The target is a helix-hairpin-helix DNA-binding motif class 1 domain-containing protein from an Acidobacteriota bacterium.

Here is its sequence: MDNLSIARLFANIGDLLELKGENTFKIRAYRAAADIIGHASEPFAELNTEELLAIPGIGKAIAEKIREIAETGRLTFHQKLLGEFPTTILDLLHLQGVGPKTVALLYQGLGLGSIDELEIAATEGRLSSLPGLGPKKEQLILTAVARHRQGEGRPLRRTAT

And here is our starting nanobody, numbered sequentially along the chain: QVQLVESGGGLVQAGASLRLSCAASGSIDGIDILLMGWYRQAPGKQRELVAAIITTNGTINYADSVKGRFTISRDRAKNMVYLQMNSLKPEDTAVYYCNFLYLRGKYIEKSWGQGTQVTVSS

Modelled complex:
């Protein structure tokens, strides 16, 4: 697995941990690791434990996860973490204009795990009942959903299969 | 970019001592050295870590097979790292490589020396 793929995996862990309401220092550790790995010229999968631990921002927990990826090509922690969420949760995390903190509020506060559920809740005005989510932000979310629907509704002219 | 050159290898009898040296040169401006290490590779074997200094906190690690016999040290002023090898055994026979892991700005880079042969006869 190349550095870009490892970095994306750790950034995704950071986002999922935020959805769970994990502590901010843990979330920041995974996001910082993603940034470090994404800027490395040395393949992280080839670094041993001593070398990984020498890198500022790479602690024991993250070094162990990098070693698991290098040895197995997978990360059990990430697979289990994904399993705690609806399969559609990543669609919410990738929704342009809606950051991970807002997705966390929607998921934790209203149990919204898909764009379909989000659209229904937003159309019914239910999002503005959440703390810190006023009518202006609800309208921004509706705009983001509408933008996504336009891309989703395109003909499959780009049939990559 | 950072160039490393090992020296001090040779042929010795079991029980003898050798001191390996590693000099860094080249594009060393603006780097932060994270780890200085010695690795070895015996014929038909994988390269293995022998000793390392983590420069940010001074932590030193040794392979179990060399603990109590080998000592790693550095000279910060000269960008040198050393391996004092005492009580040498035939199983210490290998090519010894110097390695630096370092930051250049945000970028993590690694440099290896060409290696120096150590041969220990029984």
């Amino acid at each position: 697995m190349d550095n870009l793929s490892i970095a994306r995996l750790f950034a995704n862990i950071g986002d999922l941990l935020e959805l769970k309401g994990e502590n901010t220092f843990k979330i920041r550790a995974y996001r910082a690791a993603a940034d470090i790995i994404g800027h490395a010229s040395e393949p992280f999968a080839e670094l041993n434990t001593e070398e990984l631990l020498a890198i500022p921002g790479i602690g024991k927990a993250i070094a162990e996860k990098i070693r698991e990826i290098a040895e197995t090509g997978r990360l059990t922690f990430h697979q289990k973490l994904l399993g705690e969420f609806p399969t559609t949760i990543l669609d919410l995390l990738h929704l342009q204009g809606v950051g991970p903190k807002t997705v966390a509020l929607l998921y934790q506060g209203l149990g919204l795990g898909s764009i379909d559920e989000l659209e229904i809740a937003a159309t019914e005005g239910r999002l503005s009942s959440l703390p810190g989510l006023g009518p202006k932000k609800e309208q921004l979310i509706l705009t983001a959903v509408a933008r996504h629907r336009q891309g989703e509704g395109r003909p499959l002219r780009r049939t990559a299969t | 970019q950072v160039q490393l050159v090992e020296s001090g290898g040779g042929l010795v009898q079991a029980g003898a001592s050798l001191r390996l040296s590693c000099a860094a040169s080249g594009s060393i401006d603006g780097i932060d050295i994270l780890l200085m290490g010695w690795y070895r590779q015996a014929p038909g074997k994988q390269r293995e870590l022998v000793a390392a200094i983590i420069t940010t906190n001074g932590t030193i690690n040794y392979a179990d097979s060399v603990k109590g016999r080998f000592t790693i040290s550095r000279d910060r002023a000269k960008n040198m790292v050393y391996l004092q090898m005492n009580s040498l055994k035939p199983e210490d026979t290998a090519v010894y490589y110097c390695n630096f892991l370092y930051l250049r700005g945000k970028y993590i880079e690694k440099s290896w020396g060409q290696g120096t042969q150590v041969t220990v006869s029984s």

Every structure and binding outcome we discuss is a computed prediction, not a measurement.

Our first candidate is I108M, in the binder's CDR3. For this variant, the predicted strength of binding shrinks dramatically. In the starting design, I108 rests against target A40, F44 and I55, while its backbone hydrogen-bonds to the backbone of target S41 and E42. With methionine there, the binder can no longer be placed on the target with confidence. Methionine is hydrophobic too, but it is longer and more flexible, so shape probably matters here. The starting sequence remains our working design.

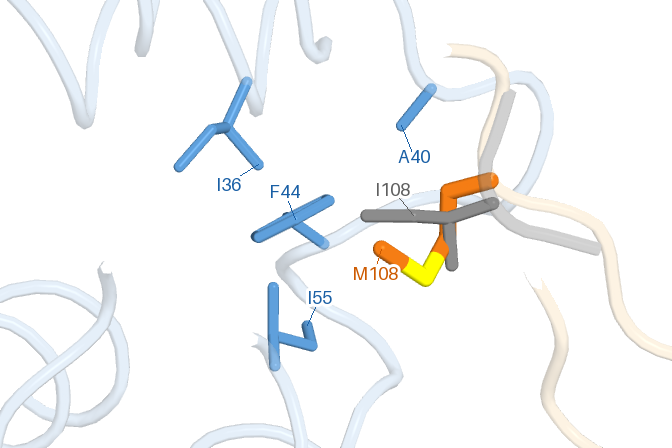
I108M near target I36, A40, F44 and I55, with the old side chain in gray, the new one in orange and target residues in blue. Each close-up shows one of several predicted models, with close polar atoms joined by dashes; the description keeps to bonds found in a majority of the models.

Now take Y107H+K110D, both in CDR3. The thing to know about this pair is that it greatly weakens the modelled interaction. Binder Y107 normally lies against target H39, and binder K110 touches target E42 and forms a salt bridge with E51. After the swaps, no reliable binding arrangement emerges. We might suspect the acid placed beside those glutamates, but this candidate cannot separate the two changes.

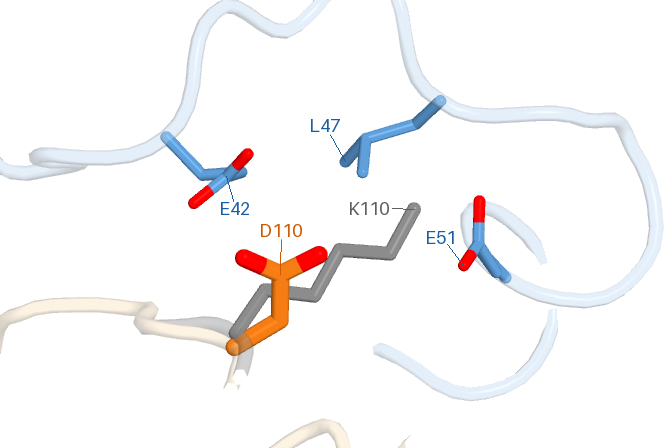
K110D from the Y107H+K110D variant, laid onto the earlier design's pose, with target E42, L47 and E51.

Next, K110D by itself. The predicted outcome is a large loss of affinity. The lysine that paired with target E51 is gone, and again there is no trustworthy complex to inspect. So this swap is enough to do the damage without Y107H. The likely reason is electrostatic: a long, positive side chain that complements target E42 and E51 becomes a short, negative one that would repel them.

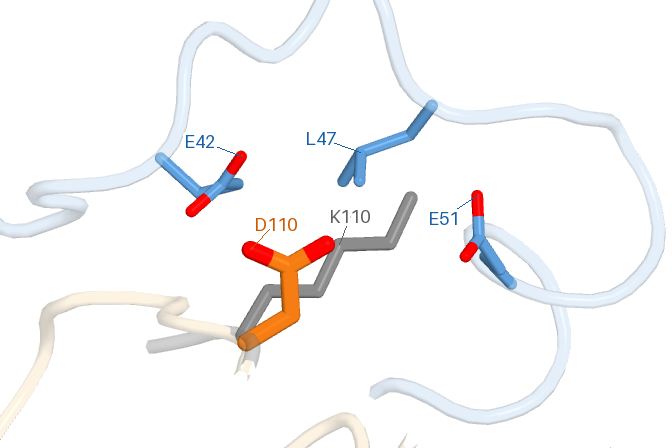
K110D laid onto the earlier design's pose, with target E42, L47 and E51.

We turn to I54M+L101Q, in CDR2 and CDR3 respectively. Predicted engagement of the target wanes sharply. In the working design, binder I54 sits against target A54 and binder L101 against target E51, both helical positions on the target. The variant finds no convincing place to dock. Methionine may fit less neatly, or glutamine may be too polar to replace leucine, and we cannot tell which matters more.

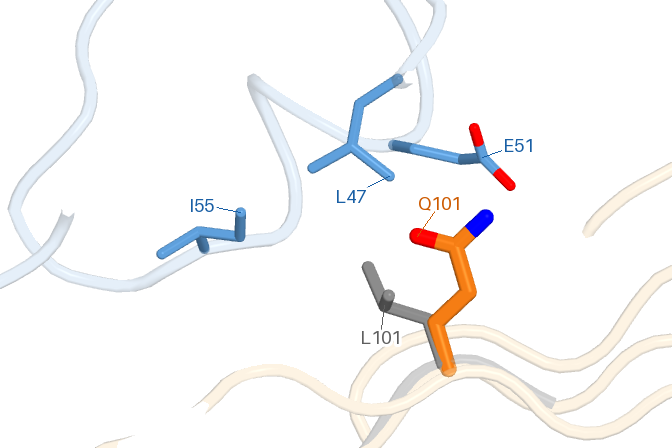
L101Q from the I54M+L101Q variant, laid onto the earlier design's pose, with target L47, E51 and I55.

Now consider I108V+K110R, both in CDR3. In this binder, the pair boosts predicted binding. V108 gives up isoleucine's contact with target A40, but keeps the packing against F44 and I55 and the backbone hydrogen bonds to S41 and E42. R110 keeps the salt bridge to target E51 and adds one to E42. Elsewhere, binder L103 comes to rest on target P56, while binder Y39 loses its hydrogen bond to target N48 and binder L49 leaves target E50.

Arginine's broad, charged tip plausibly spans the glutamates better than lysine can, although neither swap can claim the credit alone. We carry both forward as the new working design.

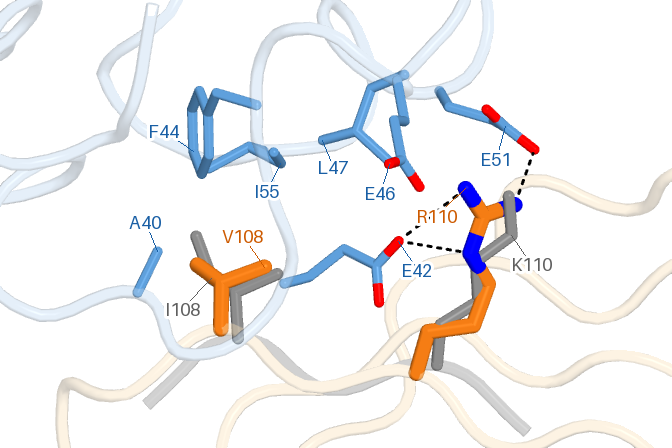
I108V+K110R with target A40, E42, F44, E46, L47, E51 and I55.

The next candidate is L103F+R110N, again in CDR3. Carrying these swaps, the binder is expected to interact far more weakly than the working design does. They replace the leucine on target P56 and the arginine that bridges target E42 and E51, and the binder's position becomes uncertain. Asparagine has neither arginine's reach nor its charge, while phenylalanine adds bulk, so either could contribute.

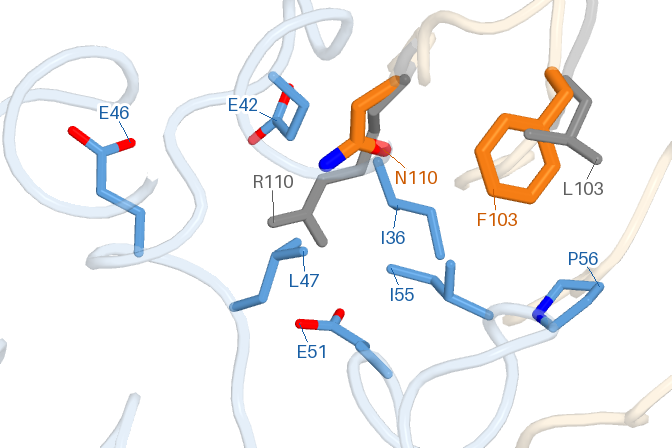
L103F+R110N laid onto the earlier design's pose, with target residues including E42, E51, I55 and P56.

What about R110Q? For this variant, the computed strength of binding falls steeply. Where arginine made salt bridges to target E42 and E51, we now have no dependable contacts to read. Glutamine is fairly long and can donate hydrogen bonds, but it is neutral. That suggests that polarity alone does not satisfy this acidic patch.

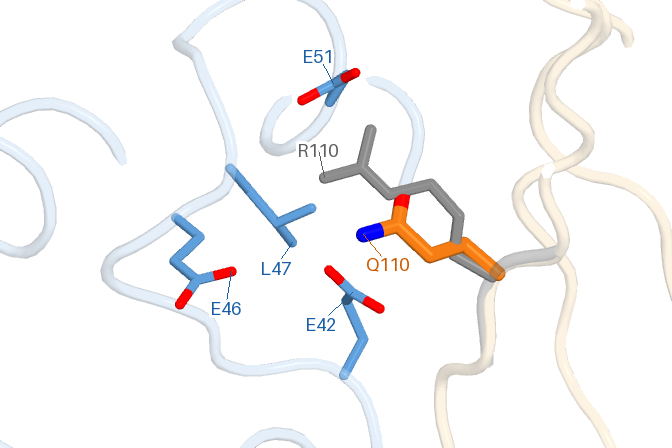
R110Q laid onto the earlier design's pose, with target E42, E46, L47 and E51.

Then comes L103K+V108I. The thing to know here is that the pair weakens the predicted interaction. Restoring isoleucine brings back the contact with target A40 and preserves the rest of that position's packing and backbone bonds. Binder K103, however, makes no lasting contact with the target, whereas leucine lay on P56. Losing that nonpolar contact is a reasonable explanation, but the return to isoleucine may also carry a cost.

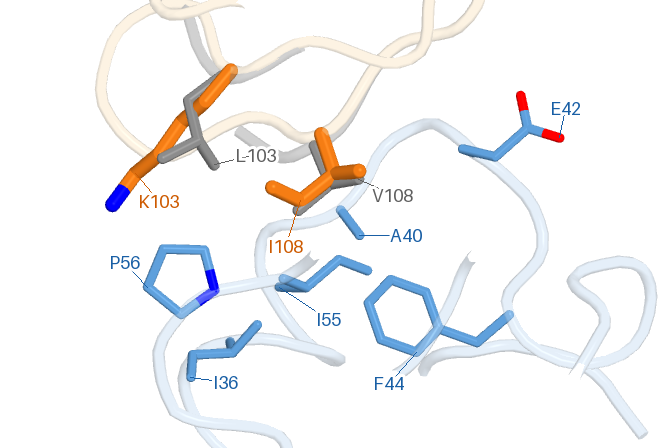
L103K+V108I with target I36, A40, E42, F44, I55 and P56.

Next, L101S, in CDR3. The predicted outcome is a large drop in affinity. Leucine lies against target E51, and with serine the model cannot settle on a bound arrangement. Remember that glutamate has a hydrocarbon stem, which a leucine can cover. Serine is probably too small and polar for that job. The earlier candidate containing L101Q is consistent with a need for a nonpolar residue here, though it carried another swap as well.

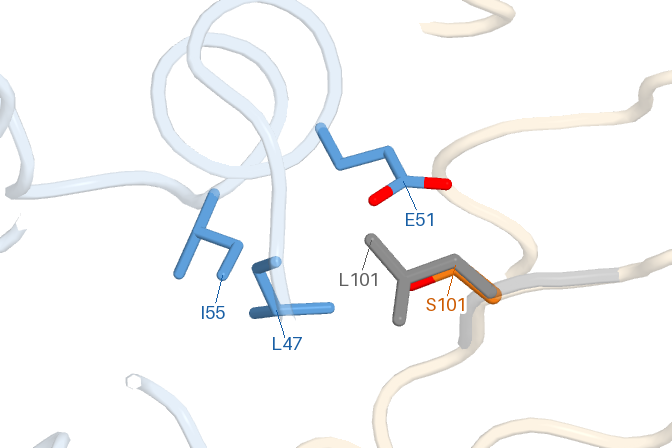
L101S laid onto the earlier design's pose, with target L47, E51 and I55.

Now we have R110N on its own. Modelled engagement of the target wanes severely. The arginine that paired with target E42 and E51 gives way to a short, neutral amide, and no credible complex remains. So the loss we saw with L103F+R110N does not require the phenylalanine. As with glutamine, the missing positive charge is a likely cause.

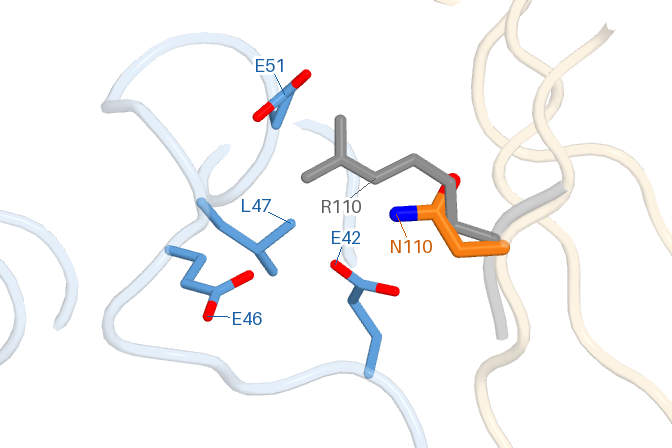
R110N laid onto the earlier design's pose, with target E42, E46, L47 and E51.

Consider K106Y+V108Y, both in CDR3. In this binder, the pair greatly reduces predicted binding. In the working design, K106 touches and hydrogen-bonds to target H39, while V108 nestles against target F44 and I55. With the tyrosines, the binder has no well-defined position. An aromatic ring may be too large for the space valine fills and could disturb the backbone pairing beside it, but losing the lysine may matter too.

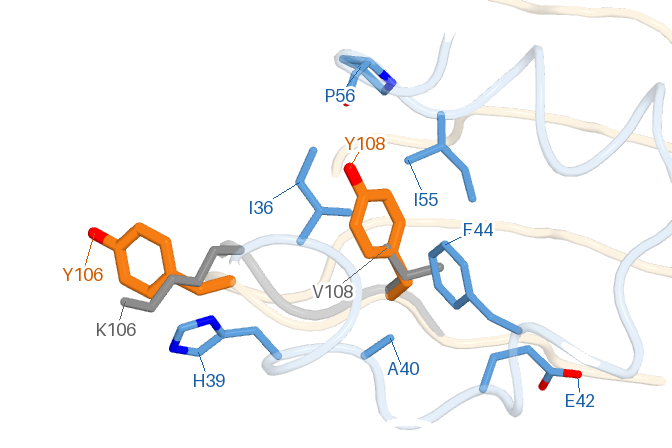
K106Y+V108Y laid onto the earlier design's pose, with target residues including H39, A40, E42, F44 and I55.

Here is L103F alone. Carrying it, the binder forms a predicted interaction weaker than the working design's. Phenylalanine lies against target P56 just as leucine does, so the contacts do not explain the difference. Perhaps the rigid ring fits less comfortably. The loss is milder than when this swap came with R110N.

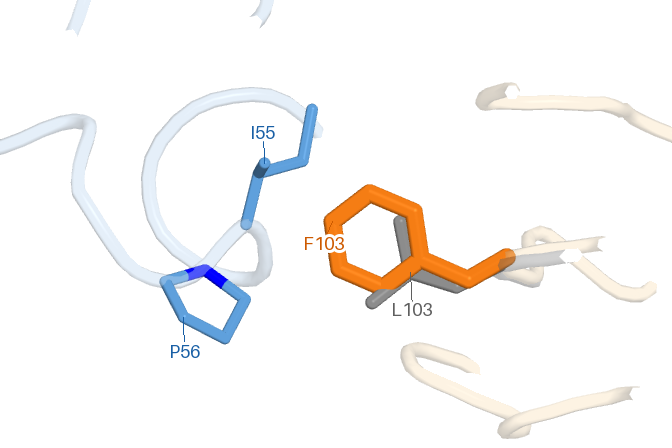
L103F with target I55 and P56.

We move to CDR1 with L34Y. For this variant, the expected strength of binding shrinks a great deal. Binder L34 sits against I55 and P56, a nonpolar stretch of target loop, and the tyrosine version cannot be docked with any certainty. A larger ring with a polar tip may be hard to accommodate on that surface.

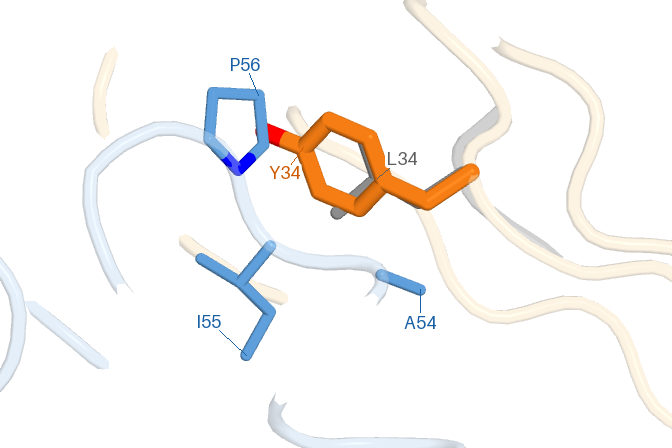
L34Y with target A54, I55 and P56.

At the same position, we have L34E. The thing to know about this swap is that it greatly weakens the computed interaction. This time we can inspect the contacts: glutamate still touches target P56 and picks up A54, but loses I55. A charged group is probably a poor partner for these nonpolar residues. Together with tyrosine, it suggests that the site prefers a hydrophobic side chain of moderate size.

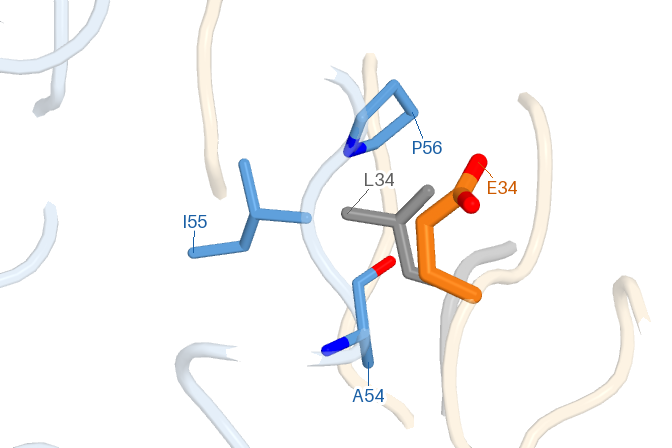
L34E with target A54, I55 and P56.

Back in CDR3, we come to Y107S. The predicted outcome is a gain of affinity. Tyrosine leaned against target H39, whereas serine hydrogen-bonds to the backbone of target H39 and S41, where a helix gives way to a loop. Its short side chain holds a hydroxyl close to the binder's main chain, which may let it reinforce the backbone pairing made by binder V108 next door. Y107S joins I108V and K110R in the working design.

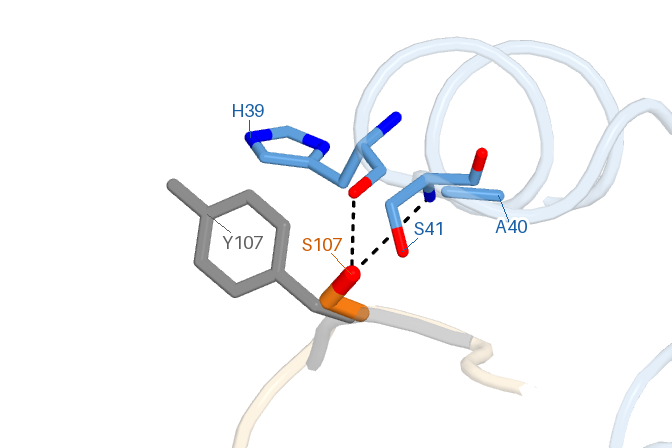
Y107S with target H39, A40 and S41.

Now take R110H. Predicted engagement of the target falls away sharply. Arginine's salt bridges to target E42 and E51 have no identifiable replacement, because the binder is no longer reliably placed. Histidine is shorter and mostly uncharged at neutral pH, so it probably lacks the charge and reach this patch favors.

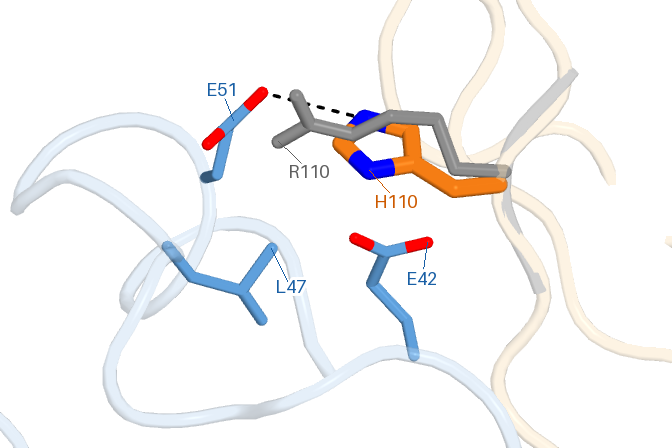
R110H laid onto the earlier design's pose, with target E42, L47 and E51.

Consider N99H, also in CDR3. With this swap, the binder is predicted to hold the target more weakly than the working design does. Asparagine only grazes target E51, while histidine presses against it and forms a hydrogen bond. Binder S107 also gains a hydrogen bond to target S41, and binder R110 a salt bridge to target E46. Meanwhile, Y39 in the binder's framework loses its hydrogen bond to target E51 and makes one to N48.

Histidine may be displacing a better partner for E51, but the contacts do not settle the matter. Notice that added contacts need not mean a better design. We keep N99.

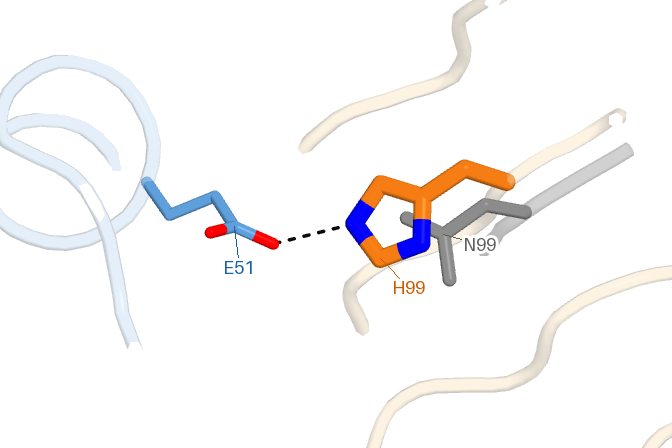
N99H with target E51.

That leaves Y107S+I108V+K110R as the best design overall. It is predicted to bind far better than the start, and its modelled interface carries moderate confidence.

Here is its sequence: QVQLVESGGGLVQAGASLRLSCAASGSIDGIDILLMGWYRQAPGKQRELVAAIITTNGTINYADSVKGRFTISRDRAKNMVYLQMNSLKPEDTAVYYCNFLYLRGKSVERSWGQGTQVTVSS

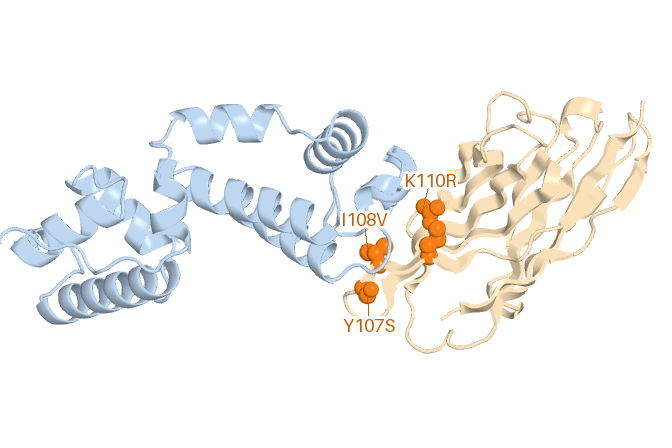
The whole final complex, with the target in pale blue, the binder in pale orange and the side chains changed by Y107S+I108V+K110R as orange spheres.

So what does this target want from a binder? The predictions favor an interface carried mainly by CDR3. At binder position 110, they favor a long, positive side chain facing target E42 and E51, with arginine in the best design. At 108, they favor a compact, branched hydrophobic residue such as valine against target F44 and I55, with its backbone paired to S41 and E42. At 107, they prefer a serine that reaches the backbone of target H39 and S41.

Around that core, the predictions favor leucines: binder L34 on target I55 and P56, binder L101 on target E51, and binder L103 on target P56. The final model also has binder Y39 hydrogen-bonded to target E51, binder I54 against target A54 and binder K106 salt-bridged to target D35, though no candidate changes these individually.

They disfavor acidic or neutral replacements at binder position 110, methionine and possibly tyrosine at 108, tyrosine or glutamate at 34, a small polar residue at 101, phenylalanine and possibly lysine at 103, and histidine at 99. In short, the predictions favor positive charge at the acidic patch, close hydrogen bonding along the target's backbone, and modestly sized aliphatic side chains around them.